# Substitutions in a minibinder against a Tll0287-like protein

The target is a Tll0287-like domain-containing protein from Atopomonas.

Target sequence: MKALAVLTLALAANAVAAQTPLEAEAQDITEAFMLSLKSSLTASLQEGGPVEAIQHCQHLAPSLAEQFARKGWQVGRTSLKLRNPNNAPDEWELAQLLAFAKRLEQGEKPAALFASQQEGGEFRYMQAIVVGKPCLACHGESLTAEISQILDARYPQDKARGYTAGQLRGAFTLRKALNEP

Starting binder sequence: DENRVLSREEIERIVRLFYESDGFEPSDYLIELATDLLFARYNGRVTKGNMRRVFELLGADNFEEIYRRIQ

Structure prediction before any mutation:
Amino acid sequence: MKALAVLTLALAANAVAAQTPLEAEAQDITEAFMLSLKSSLTASLQEGGPVEAIQHCQHLAPSLAEQFARKGWQVGRTSLKLRNPNNAPDEWELAQLLAFAKRLEQGEKPAALFASQQEGGEFRYMQAIVVGKPCLACHGESLTAEISQILDARYPQDKARGYTAGQLRGAFTLRKALNEP
Amino acid sequence: DENRVLSREEIERIVRLFYESDGFEPSDYLIELATDLLFARYNGRVTKGNMRRVFELLGADNFEEIYRRIQ
Repeated sequence: MKALAVLTLALAANAVAAQTPLEAEAQDITEAFMLSLKSSLTASLQEGGPVEAIQHCQHLAPSLAEQFARKGWQVGRTSLKLRNPNNAPDEWELAQLLAFAKRLEQGEKPAALFASQQEGGEFRYMQAIVVGKPCLACHGESLTAEISQILDARYPQDKARGYTAGQLRGAFTLRKALNEP
Repeated sequence: DENRVLSREEIERIVRLFYESDGFEPSDYLIELATDLLFARYNGRVTKGNMRRVFELLGADNFEEIYRRIQ
């Protein structure tokens, strides 16, 4: 009786892209950023309505970005329909947005729509932003006259209206210079 | 002729062929979205060279084949 117990070492490394510490940190920052903005938006809408929410968001997002800047992260957002024209994507960001839009149509869940790159001593990370119901108060196809007036005054080139729930809006975009200790 | 400016129609055809080359049939919404993004990035003037760069960043090596097909 020949016992052929050959333990074949699996030579095919299914290189599941292991999440690096930098990618995990970027995801944590993005989640904290999303939660802070969503919580503040929801509270402002409940207490003061859409006008007060817009005013609060103008301050909160830069303040949050500044907090992470002190930790070496540049945190921003880019958009498919620009509310702020200074947020236009660069070429790498554009490419990732094109890929996210395809992946979303193929049925990938919004939380899975991220990408990262480490090149030239810089780490970059992007996470798709998909429109949820709270976002439609200021981004939807129908806006109150009051909301329309404040958006027109503060964002005269606003292109961020007309989204429907489930559509890709843009992405968080993060950078960190990889300076060695 | 990397400086040749592409029409919106040419860009839409390139984008459609790009997605189709992966065996994916893009919706009209996706084509419009991708095209609008390209115009936003390049301030309304999208050149052949701009499109080649985007293909490179997407990891695609078939830009010249696709470009030839839309001629």

Nothing here was measured in a laboratory: all structures and all effects on binding are a model's predictions.

## 1. What does R41W/V54M/L58D do to the starting binder?

The combination is predicted to be very harmful. The binder's Arg41, in helix 2, hydrogen-bonds to the backbone of target Pro89 and lies against Asp90 and Leu94. In binder helix 3, Val54 grazes target Leu94 and Leu98, while Leu58 covers Ala95. The variant cannot be placed reliably. Added bulk or a charge facing nonpolar surface could be responsible, and the starting design remains the incumbent.

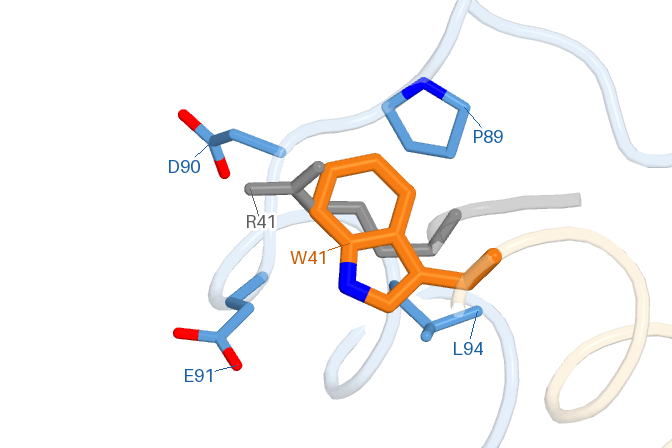
R41W beside target Pro89, Asp90, Glu91 and Leu94, with the old side chain gray, the new one orange and target residues blue. Only one of the repeated predictions is pictured each time, with dashes for its possible hydrogen bonds; the text counts only contacts that most of the models share.

## 2. How does A40R/R53H fare?

This pair is predicted to be helpful and becomes the incumbent. Binder Ala40, in helix 2, had no lasting contact, whereas arginine reaches the backbone of target Leu80 with a hydrogen bond and rests against Lys81 and Leu82. In helix 3, His53 replaces arginine's salt bridge to target Glu91 with a hydrogen bond. The added reach toward the target loop is a plausible benefit, though neither substitution is tested alone.

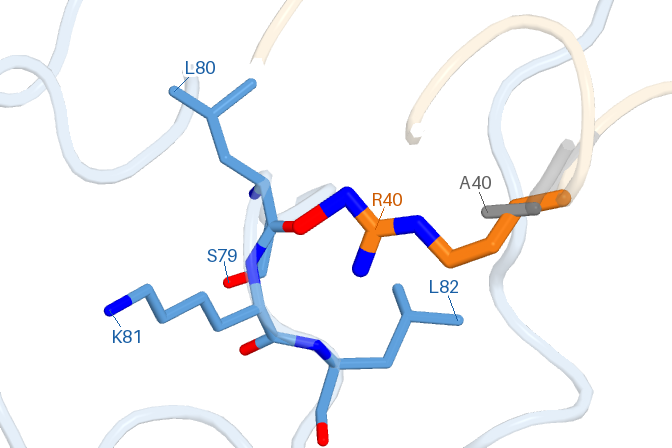
A40R beside target Ser79, Leu80, Lys81 and Leu82.

## 3. What follows from D22Y/R41H?

A large harmful effect is predicted, so the incumbent stays. Binder Asp22, in helix 1, forms a salt bridge with target Lys102, which neutral tyrosine cannot do. Histidine is shorter than the binder's Arg41 and may fail to span target Asp90 and Leu94. With no dependable model of the complex, either explanation is open.

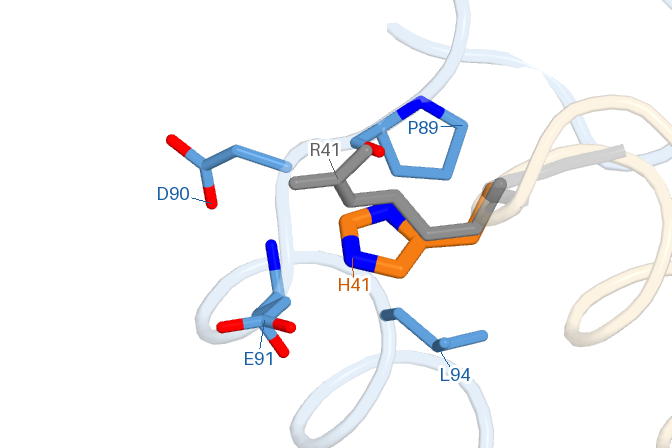
R41H, overlaid on the earlier pose, with target Pro89, Asp90, Glu91 and Leu94.

## 4. What is the effect of P26K/L57H?

Together they are predicted to be strongly harmful and are dropped. Binder Pro26, in the loop before helix 2, only brushes target Glu105, while Leu57 in helix 3 leans on target Glu91. The variant's position on the target is uncertain. Losing proline might loosen the loop, and histidine may be a poor stand-in for leucine's nonpolar surface.

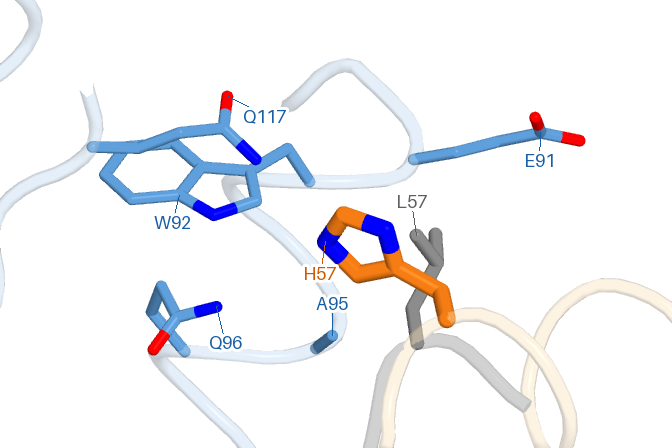
L57H, overlaid on the earlier pose, with target Glu91, Trp92, Ala95, Gln96 and Gln117.

## 5. How does the binder respond to L30Y/L38S?

The predicted effect is severely harmful, and the incumbent holds. Both leucines belong to binder helix 2: Leu30 sits against target Ala101, Lys102 and Glu105, and Leu38 against target Leu94. No trustworthy binding arrangement emerges. Tyrosine may crowd the first site, while small, polar serine probably leaves the second poorly covered.

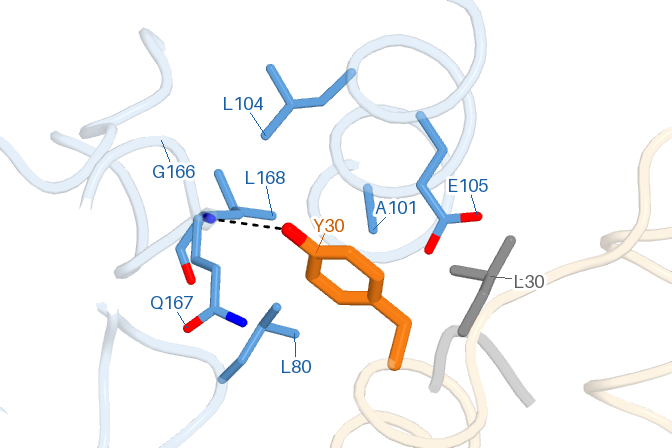
L30Y among target Leu80, Ala101, Leu104, Glu105, Gly166, Gln167 and Leu168.

## 6. What about F24Q/P26K?

These loop substitutions are predicted to be very harmful and are not kept. Binder Phe24 lies across target Lys102, Glu105 and Gln106, and Pro26 skims Glu105. The model cannot settle where the variant sits. Glutamine may offer too little nonpolar surface, but P26K also appeared in round 4 and could account for much of the loss.

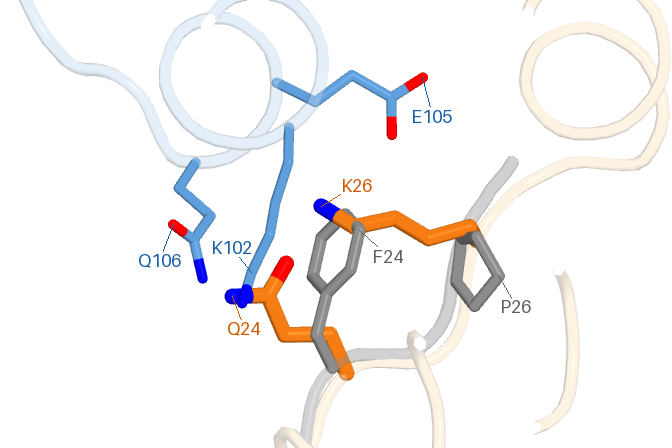
F24Q/P26K, overlaid on the earlier pose, with target Lys102, Glu105 and Gln106.

## 7. What comes of F18Y/L33D/L37A?

The trio is predicted to be helpful, and all of it carries forward. In binder helix 1, Tyr18 touches target Lys102, where phenylalanine had no regular partner. In helix 2, Asp33 meets target Lys81 in place of leucine's contact with Leu80, and Ala37 keeps target Leu80 but gives up Leu94.

Elsewhere, binder Arg41 gains contact with target Glu91 and Leu57 with Trp92, while Ser27 loses its hydrogen bonds to target Glu105. Smaller side chains may let helix 2 settle differently, but credit cannot be divided.

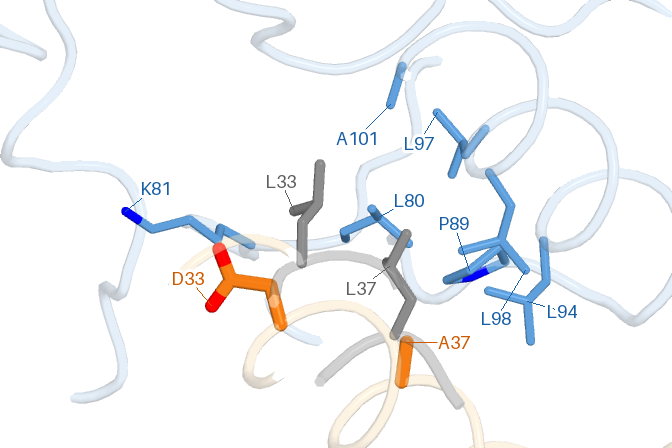
L37A/L33D with target Leu80, Lys81, Pro89, Leu94, Leu97, Leu98 and Ala101.

## 8. Where does D33Q/A37M lead?

It is predicted to be harmful, leaving the incumbent in place. Binder Gln33 still touches target Lys81 but lacks aspartate's complementary charge. Met37 extends beyond target Leu80 to Leu82, Pro89 and Leu94, and binder Arg40 gains a hydrogen bond to the backbone of target Pro85. These extra contacts do not explain the decline; the lost charge or crowding at position 37 might.

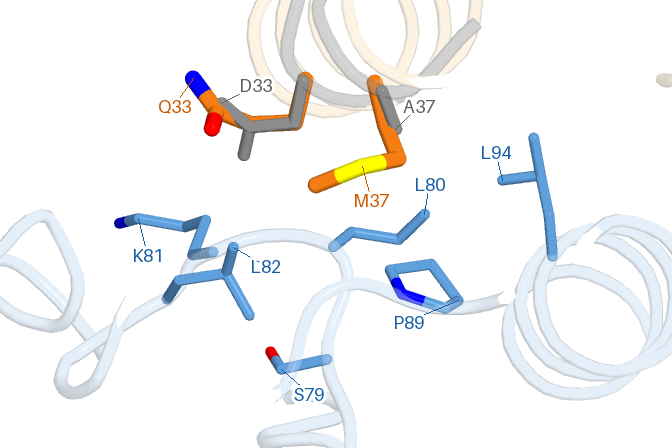
A37M/D33Q with target Ser79, Leu80, Lys81, Leu82, Pro89 and Leu94.

## 9. What does F24L/V54P change?

The prediction is that it is harmful, so neither substitution stays. Binder Leu24 retains phenylalanine's contacts with target Lys102 and Glu105 and adds Gln106. Pro54 rests on target Ala95, which valine only grazed. Binder helix 1 gains contacts, while Arg41 loses target Glu91. Proline lacks a backbone NH and may distort helix 3, making it the likelier culprit.

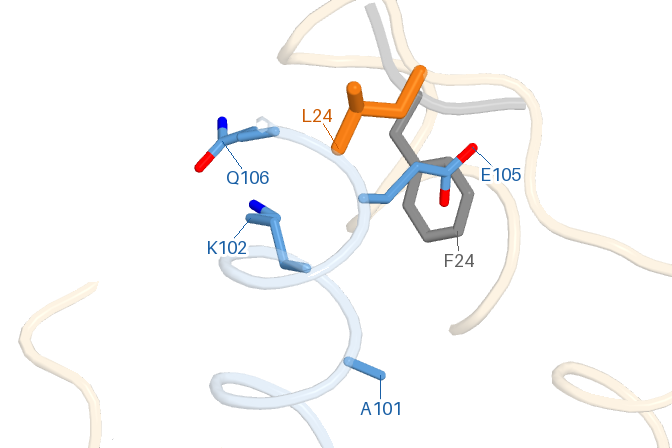
F24L beside target Ala101, Lys102, Glu105 and Gln106.

## 10. How does D22N/L30M turn out?

Although chemically modest, the pair is predicted to be highly harmful and is discarded. Asparagine removes the charge behind binder Asp22's salt bridge to target Lys102. Methionine puts a longer, more flexible chain where binder Leu30 meets target Ala101. No reliable complex results. Rounds 3 and 5 point to the same positions, though always with a second substitution present.

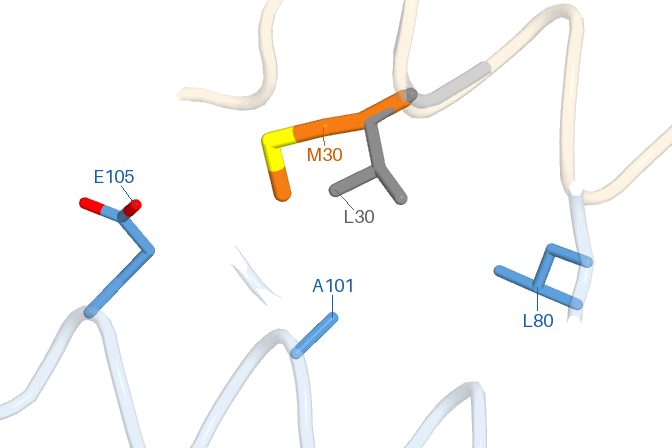
L30M, overlaid on the earlier pose, with target Leu80, Ala101 and Glu105.

## 11. What happens with I31V/Y42F?

This change in binder helix 2 is predicted to be harmless but brings no gain, so the incumbent stays. Position 31 makes no regular target contact with either side chain. Phe42 loses tyrosine's hydrogen bond to target Glu91 but keeps the ring contact. Binder Arg41 now forms a salt bridge with that glutamate, which may compensate.

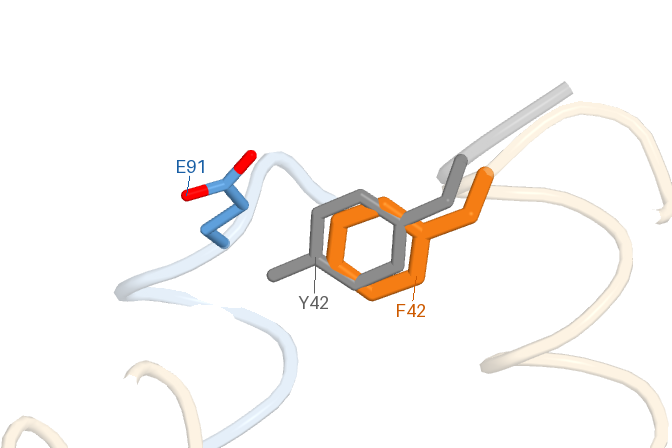
Y42F beside target Glu91.

## 12. What is the result of Y18V/F24H/Y42Q?

The set is predicted to be very harmful and is rejected. It replaces binder rings at both ends of the interface: Tyr18 against target Lys102, Phe24 against Lys102 and Glu105, and Tyr42 against Glu91. The variant has no convincing placement. Smaller or more polar side chains may cover these long target residues too poorly.

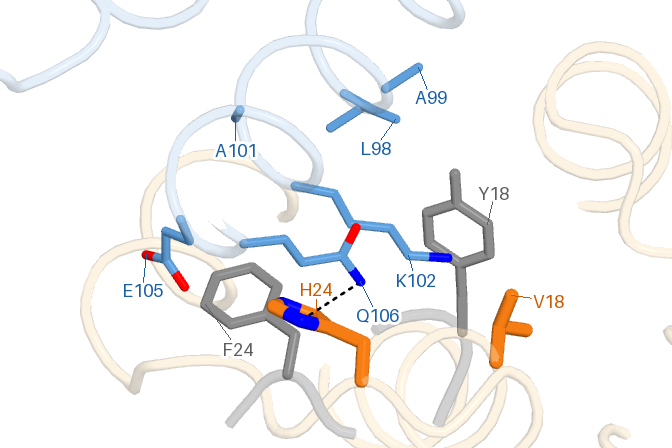
F24H/Y18V with target Leu98, Ala99, Ala101, Lys102, Glu105 and Gln106.

## 13. How does F24V/L58A compare with the incumbent?

A helpful effect is predicted, and this variant takes over. Binder Val24 keeps target Glu105 and trades Lys102 for Gln106. Ala58 keeps target Ala95 but no longer reaches Ala99. Meanwhile, binder Tyr18 gains target Leu98, Tyr19 gains Ala101, and Val54 gains Leu94. Trimming while staying nonpolar may allow a closer fit to the target helix, though the benefit belongs to the pair.

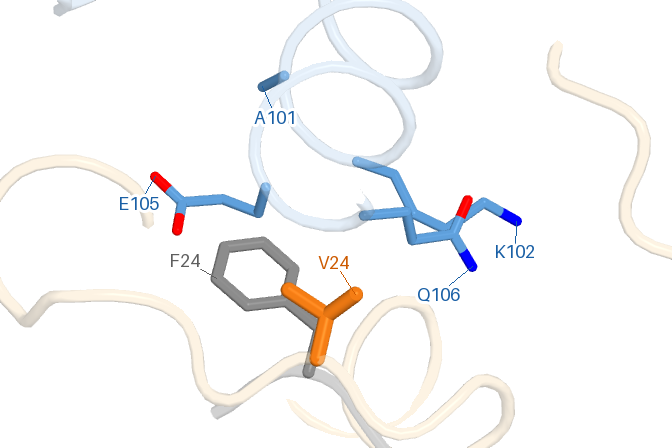
F24V beside target Ala101, Lys102, Glu105 and Gln106.

## 14. What does E10Q/Y42F/V54I bring?

It is predicted to be harmless, with no real advance, and is not adopted. Binder position 10, in helix 1, stays out of the interface. Phe42 again loses the hydrogen bond to target Glu91 as binder Arg41 gains the salt bridge. Ile54 adds target Glu91 to valine's contacts with Leu94 and Ala95, suggesting room for a slightly larger branched side chain.

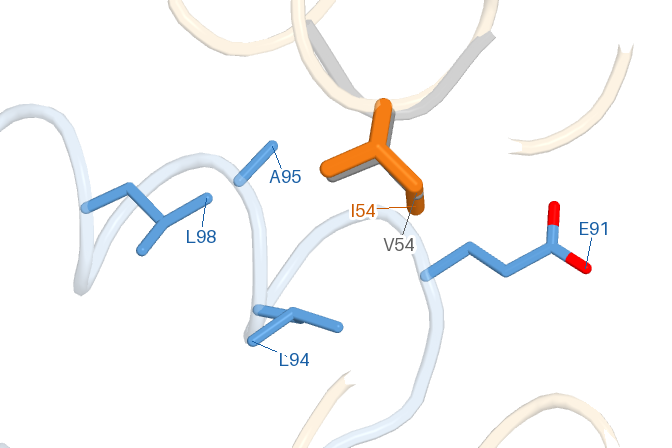
V54I with target Glu91, Leu94, Ala95 and Leu98.

## 15. What effect has Y29E/K48R?

The predicted effect is neutral, so the incumbent remains. Binder Tyr29, in helix 2, has no persistent contact at this stage, and glutamate creates a salt bridge with target Lys81. Position 48, in helix 3, makes no lasting contact either way. Binder Ala37 loses target Leu80 and Val54 loses Leu94, which may offset the new charge pair.

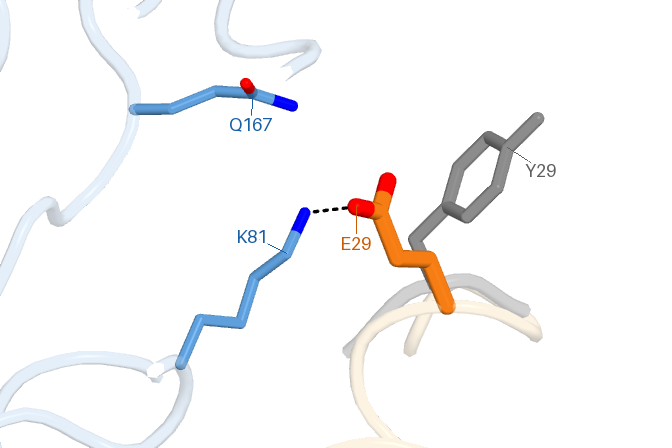
Y29E with target Lys81 and Gln167.

## 16. And Y29E/G59K?

This pairing is predicted to be harmless, without displacing the incumbent. Binder Glu29 and Asp33 both form salt bridges with target Lys81, while loop position 59 stays clear of the target. Binder Tyr18 gains a backbone hydrogen bond with target Lys102. However, binder helix 3 loses the His53 hydrogen bond to target Glu91, along with contacts to Leu94 and Leu98. Gains and losses may cancel.

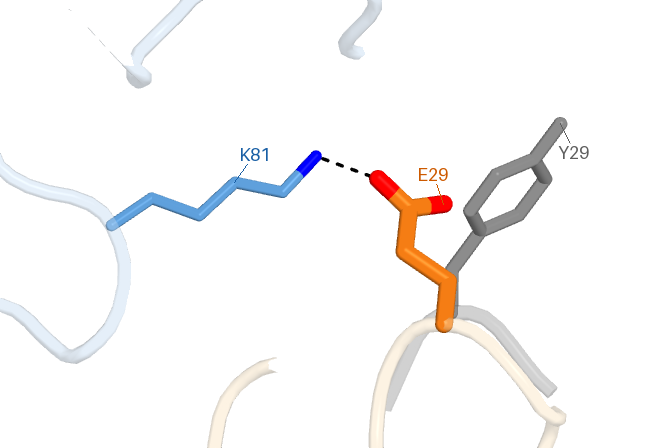
Y29E beside target Lys81.

## 17. What does S7T/Y29E/Y42F amount to?

Little change is predicted: the set looks harmless and is left behind. Binder loop position 7 does not engage the target. Glu29 again pairs with target Lys81, and Phe42 gives up the hydrogen bond to target Glu91 while binder Arg41 bridges to it. The Lys81 salt bridge never brings a net gain, perhaps because exposed charges are already well served by water.

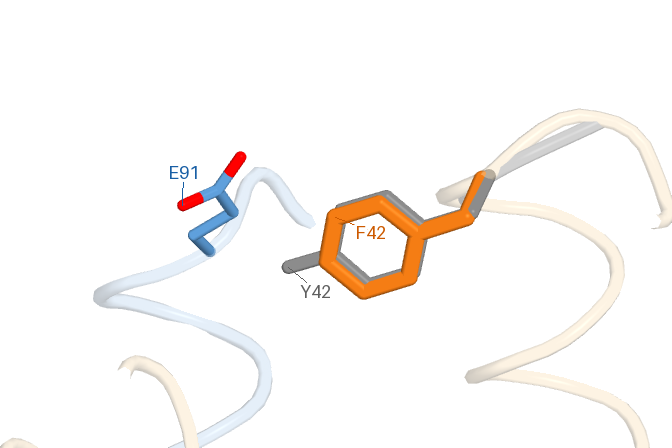
Y42F next to target Glu91.

## 18. How does Y18Q/A37S play out?

It is predicted to be harmful, and the incumbent is kept. Binder Gln18 loses tyrosine's contacts with target Leu98 and Lys102. Ser37 leaves target Leu80 and hydrogen-bonds to target Glu31, with the binder now in a different pose. That bond belongs to the altered arrangement; making both positions more polar may have weakened the original one.

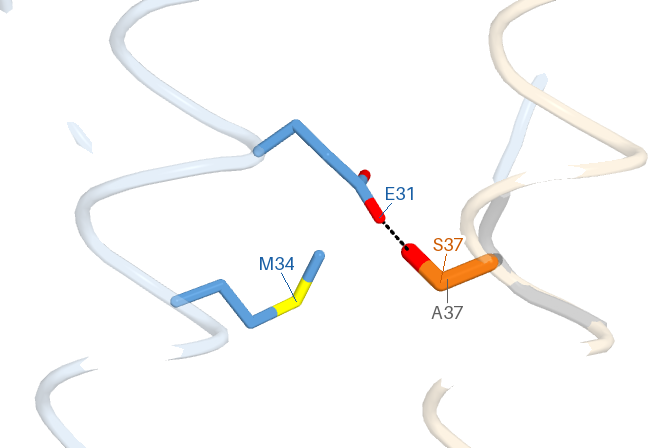
A37S, with the old binder overlaid on the new pose, near target Glu31 and Met34.

## Which design comes out best?

The round 13 design does, carrying F18Y/F24V/L33D/L37A/A40R/R53H/L58A. Its predicted binding is far better than the starting binder's, and its interface is modelled with confidence.

Final binder sequence: DENRVLSREEIERIVRLYYESDGVEPSDYLIEDATDALFRRYNGRVTKGNMRHVFELAGADNFEEIYRRIQ

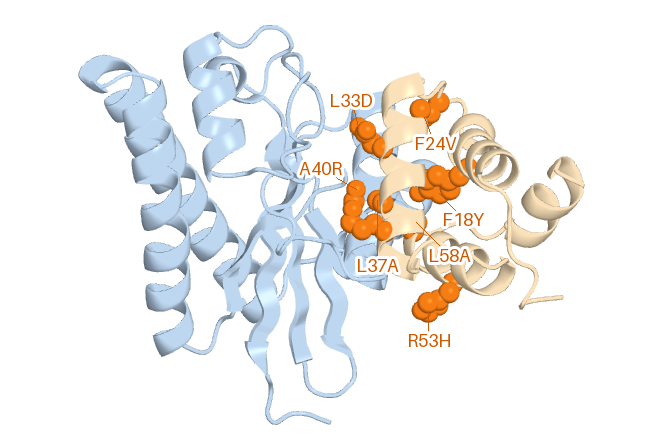
The final complex, with the target pale blue, the binder pale orange and side chains that differ from the start as orange spheres.

## What does this target want from a binder?

The predictions favor close nonpolar coverage of the target helix running from Glu91 to Gln106. Binder Leu38, Val54, Phe55 and Ala58 cover target Leu94, Ala95 and Leu98, while binder Leu30 meets Ala101 and Leu57 meets Trp92. Compact nonpolar side chains are favored at binder positions 24, 37 and 58.

Around target Lys102, the favored arrangement is tyrosine at binder positions 18 and 19, the latter hydrogen-bonding to the backbone of target Leu98, plus a negative charge at 22. Around target Glu91, it is binder Arg41, a hydrogen-bonding His53 and an aromatic ring at 42, either tyrosine or phenylalanine. Binder Asp33 and Arg40 suit the target loop at Lys81 and Leu82.

The predictions disfavor neutralizing binder Asp22, replacing Pro26, Leu30 or Arg41, putting proline at 54, and placing polar side chains at 24, 37, 38, 57 or 58. Every variant combines substitutions, so these warnings are inferences. Extra contacts alone, whether from a longer side chain at 37 or another salt bridge to target Lys81, bring no predicted advantage in the combinations tried.